# Reshaping a nanobody against a glutaredoxin domain

A glutamate projects from a helix of the target and meets an arginine and a tyrosine of the nanobody. Nearby, a strand of the target runs alongside the nanobody's CDR3 loop. The target is a glutaredoxin domain-containing protein from Micrococcales, possibly just one domain of it. The structures here are computed, and every effect on binding is a prediction model's judgment of the interface, not a measurement.

Target sequence: MTTDDAQRQPQATWASAQSMLADDHAVVLWKPDCEFSAQLMDELRGHPAITWVNVREDEDANARVRELNDGNELTPTVLVGEQVFRNPSADELRATLPG

Starting nanobody: EVQLVESGGGLVQAGGSLGLSCSASGLTVSDYSIGWYRQAPGKQREFVARIMTNGRTAYADTVKGRFTISRDNAKNTVYLQMNSLKPEDTAVYYCSSNRIGSGQYWGQGTLVTVSS

The two are predicted to dock like this:
Amino acid sequence: MTTDDAQRQPQATWASAQSMLADDHAVVLWKPDCEFSAQLMDELRGHPAITWVNVREDEDANARVRELNDGNELTPTVLVGEQVFRNPSADELRATLPG
Amino acid sequence: EVQLVESGGGLVQAGGSLGLSCSASGLTVSDYSIGWYRQAPGKQREFVARIMTNGRTAYADTVKGRFTISRDNAKNTVYLQMNSLKPEDTAVYYCSSNRIGSGQYWGQGTLVTVSS
Repeated sequence: MTTDDAQRQPQATWASAQSMLADDHAVVLWKPDCEFSAQLMDELRGHPAITWVNVREDEDANARVRELNDGNELTPTVLVGEQVFRNPSADELRATLPG
Repeated sequence: EVQLVESGGGLVQAGGSLGLSCSASGLTVSDYSIGWYRQAPGKQREFVARIMTNGRTAYADTVKGRFTISRDNAKNTVYLQMNSLKPEDTAVYYCSSNRIGSGQYWGQGTLVTVSS
């Protein structure tokens, strides 16, 4: 277990995550009580091309995830450039990201 | 109206090859990320391969080296060439389009059965 804080995955705001949207970077809209979100975070913890936004702690992120999903707080929802992945597997996300 | 139509499924022996097609209408395939997914009975749908708008491709580890995705813009069609097929590749194969601001579209699927 590393002692640096990079492994704790500090939560980005939606405002800052918007600047990270790119074809080589994933923004994950997630919530702690979601089993699929938790599994995705466990499998991808510390990935340098992933930004995590907790939709229960950021009202703009919550609005965004609902906007992308017909009003539903559906997590995990992942943005890579102009692509939207709804409940993707870690394997699909790794394959989509470069490196 | 957007439609994606898969074709090319069938019965094939293990070690054989099969080519699938995803023909699109109502959208231009080069403007979308197009992915192939598959679902075996009793299992969750899983990612197989994707071709992105810039032509970059991605593959699930279980098919890497055996499957090849490609796009023919003139025919508005995405292909999945499947080689060295195994019984565990047996599934219904679906294509799907992906882009922010558009609805996600799925085909009706094409069945691939790989016999030992």

Numbering is sequential along each chain and follows no antibody scheme. Every replacement is in the nanobody, and each mutant is built on and compared with the current lead, the best design so far.

At the start, framework residues Tyr37 and Phe47 lie against the target's helical Glu92, which forms a salt bridge with Arg50 of CDR2. Ser33 of CDR1 meets the target's Gln83, while CDR3 contacts the target from Glu82 to Val84.

## 1. What do Asn54→Thr and Ala58→Gly do?

Both sit in CDR2. Asn54 has no steady contact, and Ala58 rests on the target's helical Ala95.

Result: The mutant is more likely to bind, by the model, and becomes the current lead. Thr54 grazes target Asp23, and Gly58 only brushes Ala95. The binder's Arg50 gains contact with target Thr96, and its Met52 with target Gln83. CDR2 may settle more closely, though neither replacement can be credited alone.

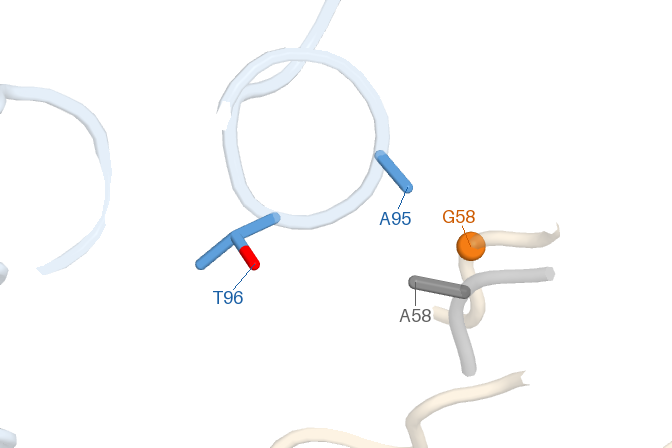
Ala58→Gly near target Ala95 and Thr96, with the old side chain gray, the new one orange and target residues blue. Here and below, any dashes link polar atoms that lie close in one sampled model; the description keeps to bonds found in a majority of the models.

## 2. How does Arg50→Tyr fare with Tyr59→His?

In CDR2, Arg50 lies against target Phe85 and Thr96 and pairs with Glu92. Tyr59 skims target Ala95.

Result: The predicted effect is strongly negative, and the model cannot place the nanobody with confidence. Tyrosine cannot supply the salt bridge, a plausible cause, although His59 may contribute.

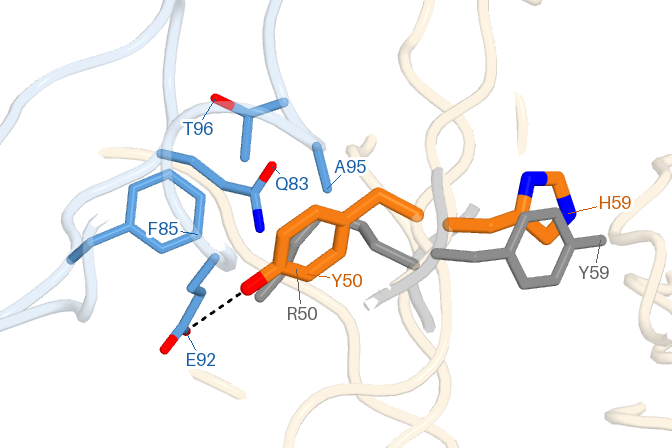
Arg50→Tyr and Tyr59→His near target Phe85, Glu92 and Ala95.

## 3. What follows from Arg99→Lys?

Arg99, in CDR3, forms a salt bridge with Glu82 in a target loop.

Result: Predicted binding is about the same, and the lead keeps arginine. Lys99 retains the bridge and lies against Glu82, while the binder's Arg56 gains contact with target Leu97. Either long, positive side chain seems to serve.

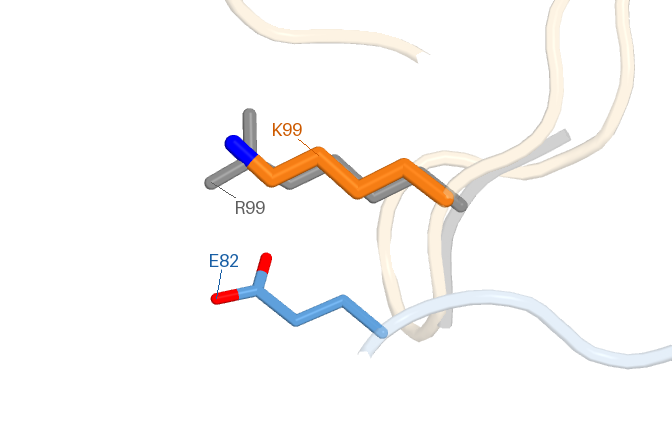
Arg99→Lys beside target Glu82.

## 4. What about Arg50→Tyr with Tyr59→Ile?

Arg50's bridge to target Glu92 is again replaced, and Tyr59, at the fringe of target Ala95, becomes aliphatic.

Result: By the model, this mutant is far less likely to bind, and no reliable arrangement emerges. A similar outcome with two different residues at 59 points toward losing Arg50, but both mutants also lose Tyr59.

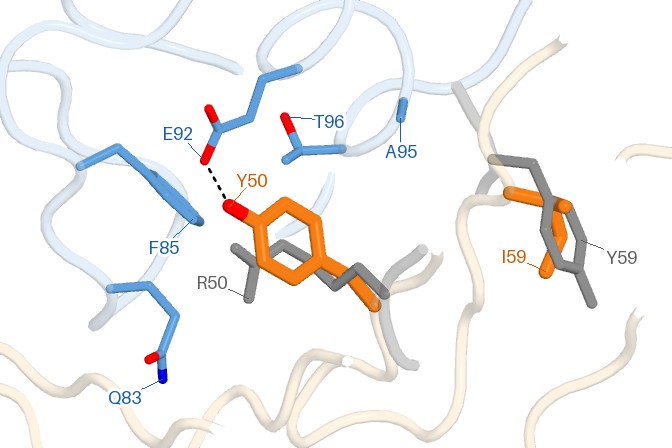
Arg50→Tyr and Tyr59→Ile near target Phe85, Glu92 and Ala95.

## 5. What happens with Gly58→Leu and Arg99→Asn?

Gly58 of CDR2 brushes target Ala95, and Arg99 of CDR3 pairs with target Glu82.

Result: The pair has a large negative predicted effect and leaves the complex uncertain. Leucine may crowd the helix, and asparagine is shorter and uncharged. Their shares cannot be separated.

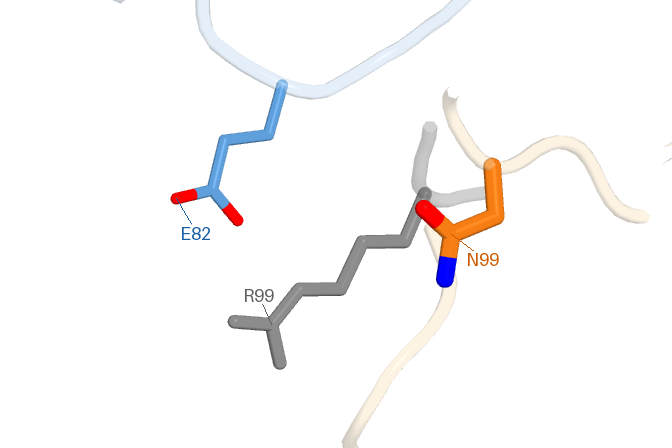
Arg99→Asn beside target Glu82.

## 6. How does Arg56→Glu change things?

In the current lead, Arg56 of CDR2 hydrogen-bonds to the backbone of target Asp23 and Thr96 and rests on Pro98.

Result: Binding becomes much less likely, by the model, with no dependable placement. Arginine can donate hydrogen bonds to backbone carbonyls and glutamate cannot, which probably matters here.

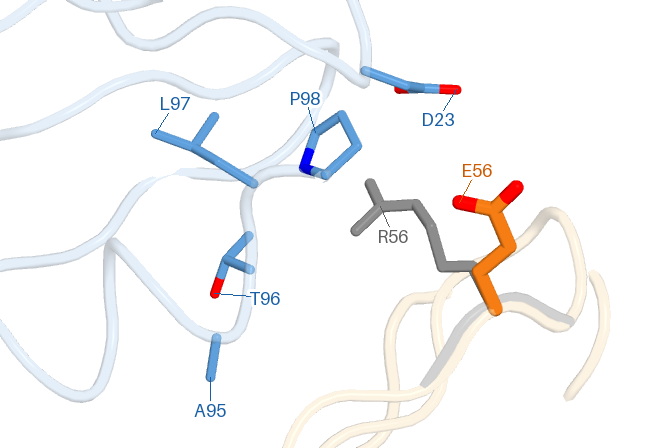
Arg56→Glu, laid onto the earlier design's pose, near target Asp23, Thr96 and Pro98.

## 7. What does Ser33→Asp do?

Ser33, in CDR1, sits against Gln83 on the target's strand and hydrogen-bonds to it.

Result: The predicted effect is negative, and the nanobody's position becomes uncertain. A larger, charged group may fit poorly where a small hydroxyl sat.

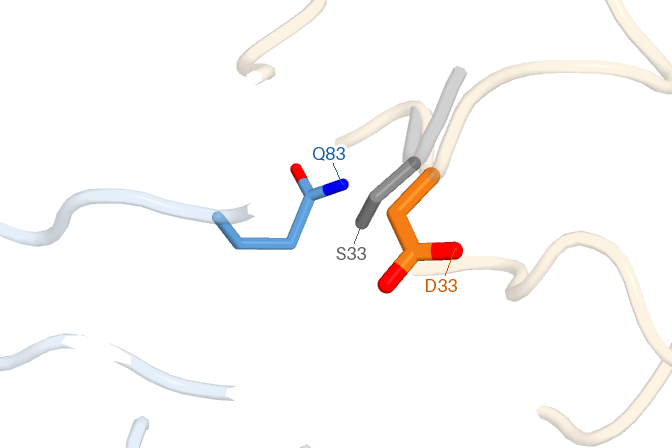
Ser33→Asp beside target Gln83.

## 8. What comes of Gly103→Pro?

Gly103, in CDR3, makes no steady contact with the target.

Result: The predicted effect is positive, so Pro103 joins the current lead. It has no lasting contact either, and the binder's Met52 loses its touch on target Gln83. Contacts do not explain the gain; proline may restrict the loop to a useful shape.

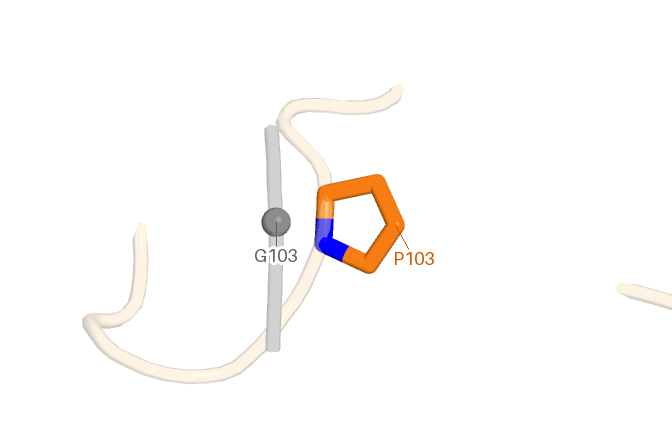
Gly103→Pro, with no target residue close enough to draw.

## 9. How do Arg56→Asp and Asn98→Leu fare together?

Arg56 bonds to the backbone of target Asp23 and Thr96. Asn98, in CDR3, lies on target Gln83 and hydrogen-bonds to the backbone of Val84.

Result: This mutant is much less likely to bind, by the model, and finds no convincing position. Losing Arg56 could suffice, given mutant 6. Leucine also lacks asparagine's polar amide, but its own cost is unknown.

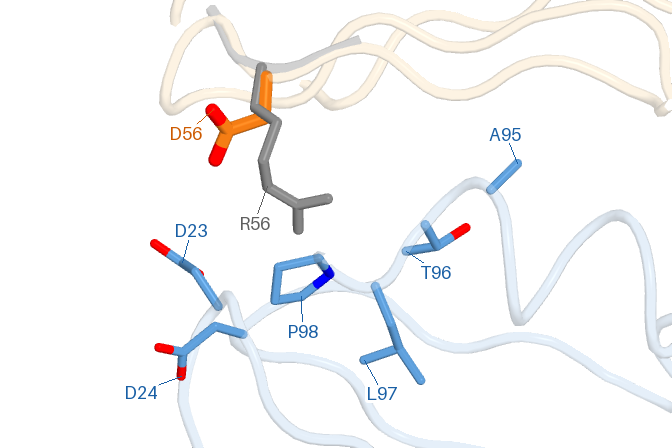
Arg56→Asp, laid onto the earlier design's pose, near target Asp23, Thr96 and Pro98.

## 10. What is the effect of Ser102→Tyr?

Ser102 is a CDR3 residue without a lasting target contact.

Result: The predicted effect is neutral, and serine stays. The aromatic ring finds no steady partner on the target, which probably explains why the added bulk matters little.

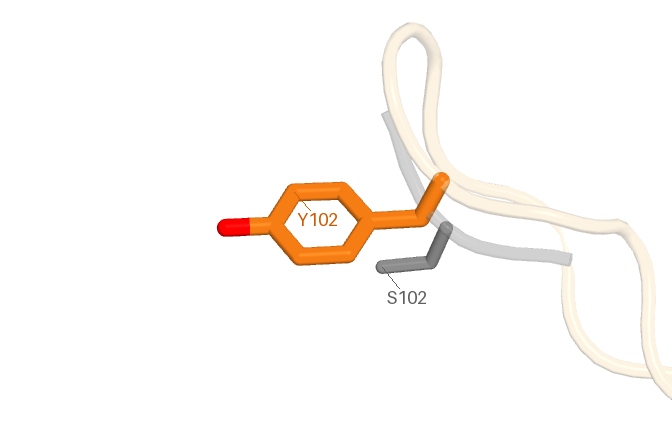
Ser102→Tyr, with no target residue close enough to draw.

## 11. And Gly101→Asp?

Gly101, also in CDR3, has no steady contact with the target.

Result: By the model, binding is more likely, and this mutant becomes the current lead. Asp101 makes no steady contact itself, but its neighbor Ile100 gains the target's helical Leu68 and loses Gln83. The benefit may be indirect, through a loop shape that turns the isoleucine toward a hydrophobic partner.

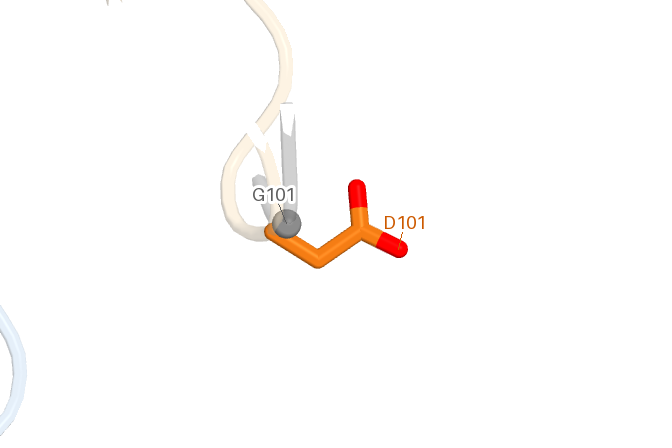
Gly101→Asp, with no target residue close enough to draw.

## 12. What do Tyr59→Leu and Ile100→Pro do?

Tyr59 skims target Ala95. Ile100, in CDR3, nestles against target Leu68, Leu79, Glu82 and Val84, and shares a backbone hydrogen bond with Glu82.

Result: The predicted effect is sharply negative, and no trustworthy complex forms. Proline lacks a backbone NH and has less reach than isoleucine, so it could disturb both bonding and packing. Leu59 may share the blame.

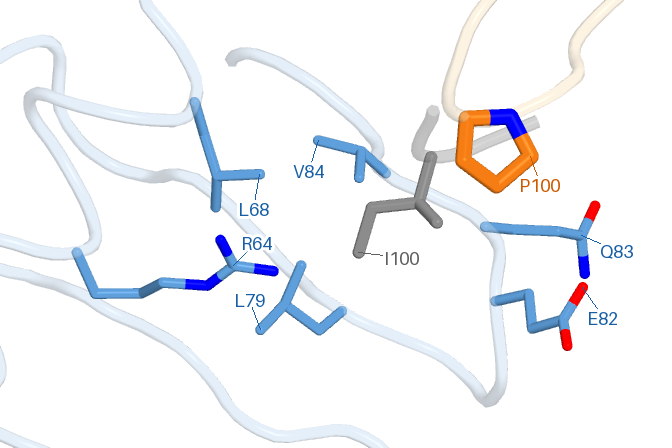
Ile100→Pro near target Leu68, Leu79, Glu82 and Val84.

## 13. What happens with Asp31→Ser?

Asp31, in CDR1, holds no steady contact with the target.

Result: The mutant is about as likely to bind, by the model, and the lead is unchanged. Ser31 also stays clear, so the charge here seems unimportant. The binder's Ile100 loses contact with target Val84 at no evident cost.

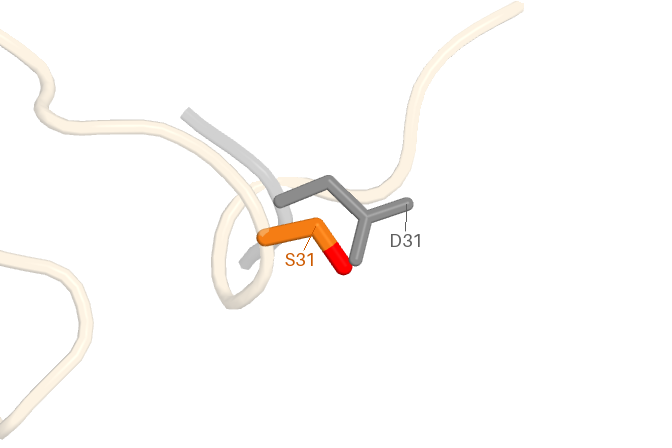
Asp31→Ser, with no target residue close enough to draw.

## 14. How does Arg99→Gly fare?

In the current lead, Arg99 only grazes target Glu82, without its earlier salt bridge.

Result: The model makes binding far less likely. Gly99 brushes target Glu82 and Val84. Target Gln83 loses its hydrogen bond with Ser33 and its contact with Asn98. The binder's Arg50 and Thr54 gain hydrogen bonds to target Thr96 and Asp23 respectively, and its Asp61 no longer sits near the like-charged target Asp91, but these changes do not compensate. Glycine may loosen CDR3, whereas lysine, tolerated earlier, would preserve its shape.

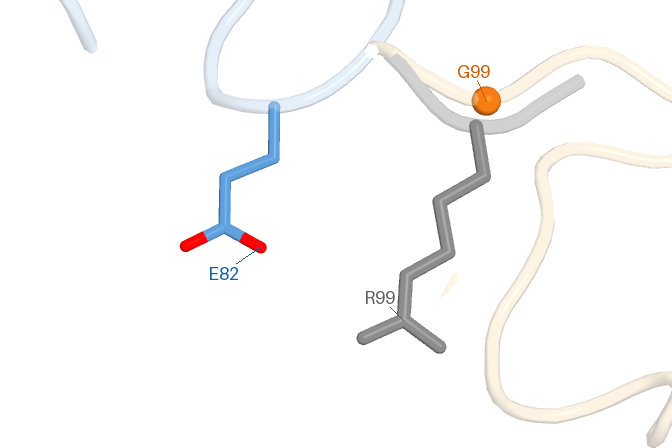
Arg99→Gly beside target Glu82.

## 15. What follows from Ile100→Lys?

Ile100 lies against the target's hydrophobic Leu68, Leu79 and Val84, and bonds backbone to backbone with Glu82.

Result: A strongly negative effect is predicted. Lys100 keeps the backbone bond and the Val84 contact and adds a salt bridge to Glu82, while the binder's Met52 regains target Gln83. However, the lysine loses both leucines and approaches the target's positive Arg64. The bridge apparently cannot pay for lost hydrophobic contact and possible repulsion.

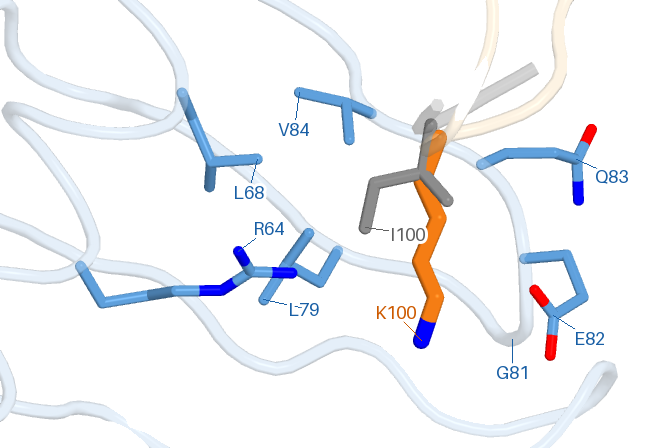
Ile100→Lys near target Arg64, Leu68, Leu79, Glu82 and Val84.

## 16. What does Arg56→Ser do?

Arg56 reaches the backbone of target Asp23 and Thr96 and lies on Pro98.

Result: Binding is far less likely, by the model, and the placement is unresolved. Serine is neutral, so the earlier losses with acidic residues probably reflect more than repulsion. Arginine's reach and hydrogen-bond donors seem to be what counts.

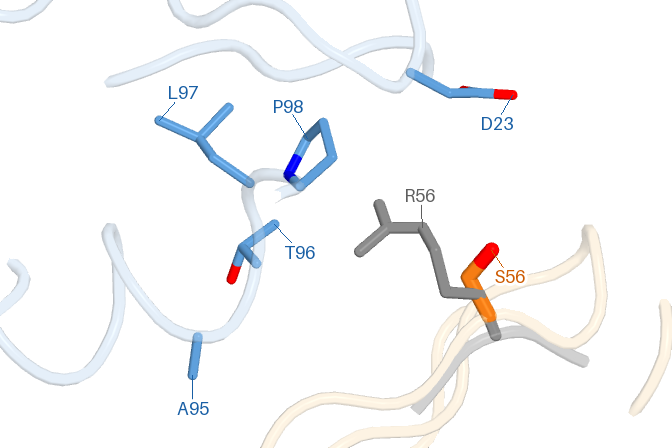
Arg56→Ser near target Asp23, Thr96 and Pro98.

## 17. What about Ser33→Val?

Ser33 touches target Gln83 and hydrogen-bonds to it.

Result: The predicted effect is large and negative, with no well-defined complex. Valine is branched and cannot form a side-chain hydrogen bond. Together with the aspartate mutant, this suggests that a small, neutral, polar residue suits the position.

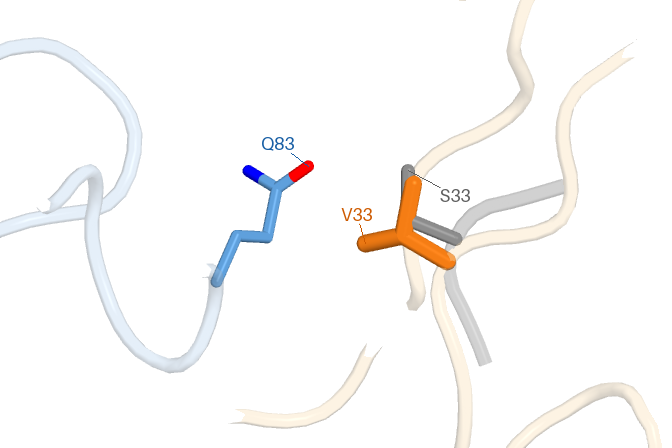
Ser33→Val beside target Gln83.

## 18. How does Ile100→Asp change things?

Ile100 contacts target Leu68, Leu79 and Val84, as well as Glu82.

Result: By the model, the mutant is much less likely to bind. Asp100 keeps the Glu82 contact and backbone bond but loses all three hydrophobic partners, while the binder's Met52 regains target Gln83. Since both charges fare badly here, nonpolar packing is the likely requirement.

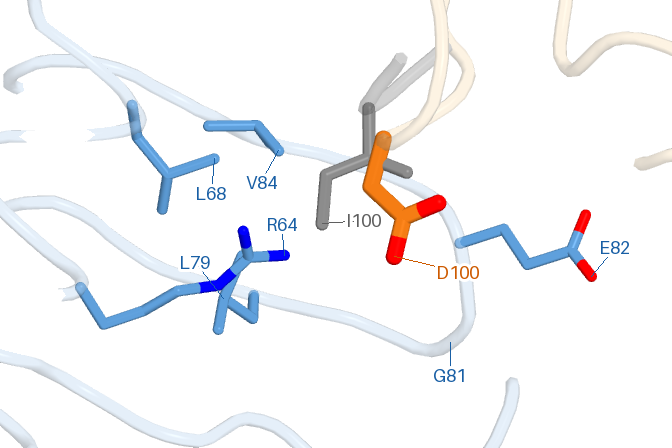
Ile100→Asp near target Arg64, Leu68, Leu79, Glu82 and Val84.

## Which design comes out ahead?

Mutant 11 is the best overall, carrying Asn54→Thr, Ala58→Gly, Gly103→Pro and Gly101→Asp. By the model, it is far more likely to bind than the starting nanobody, though its predicted interface is only moderately confident.

Final nanobody: EVQLVESGGGLVQAGGSLGLSCSASGLTVSDYSIGWYRQAPGKQREFVARIMTTGRTGYADTVKGRFTISRDNAKNTVYLQMNSLKPEDTAVYYCSSNRIDSPQYWGQGTLVTVSS

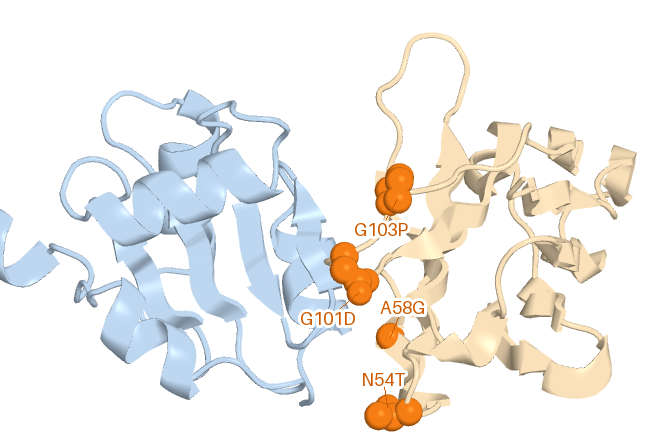
The whole final complex, with the target pale blue, the binder pale orange and side chains that differ from the start as orange spheres.

## What does this target want from a binder?

Along the target's strand, the predictions favor a hydrophobic side chain at binder position 100, reaching Leu68, Leu79 and Val84, and a small hydroxyl at 33 for Gln83. Position 99 accepts arginine or lysine. Asn98 bonds to the backbone of target Val84, although it is never replaced alone.

Around the target's helix, they favor Arg56, whose long side chain reaches the backbone of Asp23 and Thr96, and probably Arg50, which pairs with Glu92. The binder's Tyr37, Phe47 and Met52 also contact this helix but go untested.

The gains come from positions with little or no direct contact: Thr54 and Gly58 as a pair, Asp101 and Pro103. These may work by shaping the loops. The predictions argue against a charge at 100, glycine at 99, aspartate or valine at 33, and an acidic or short residue at 56.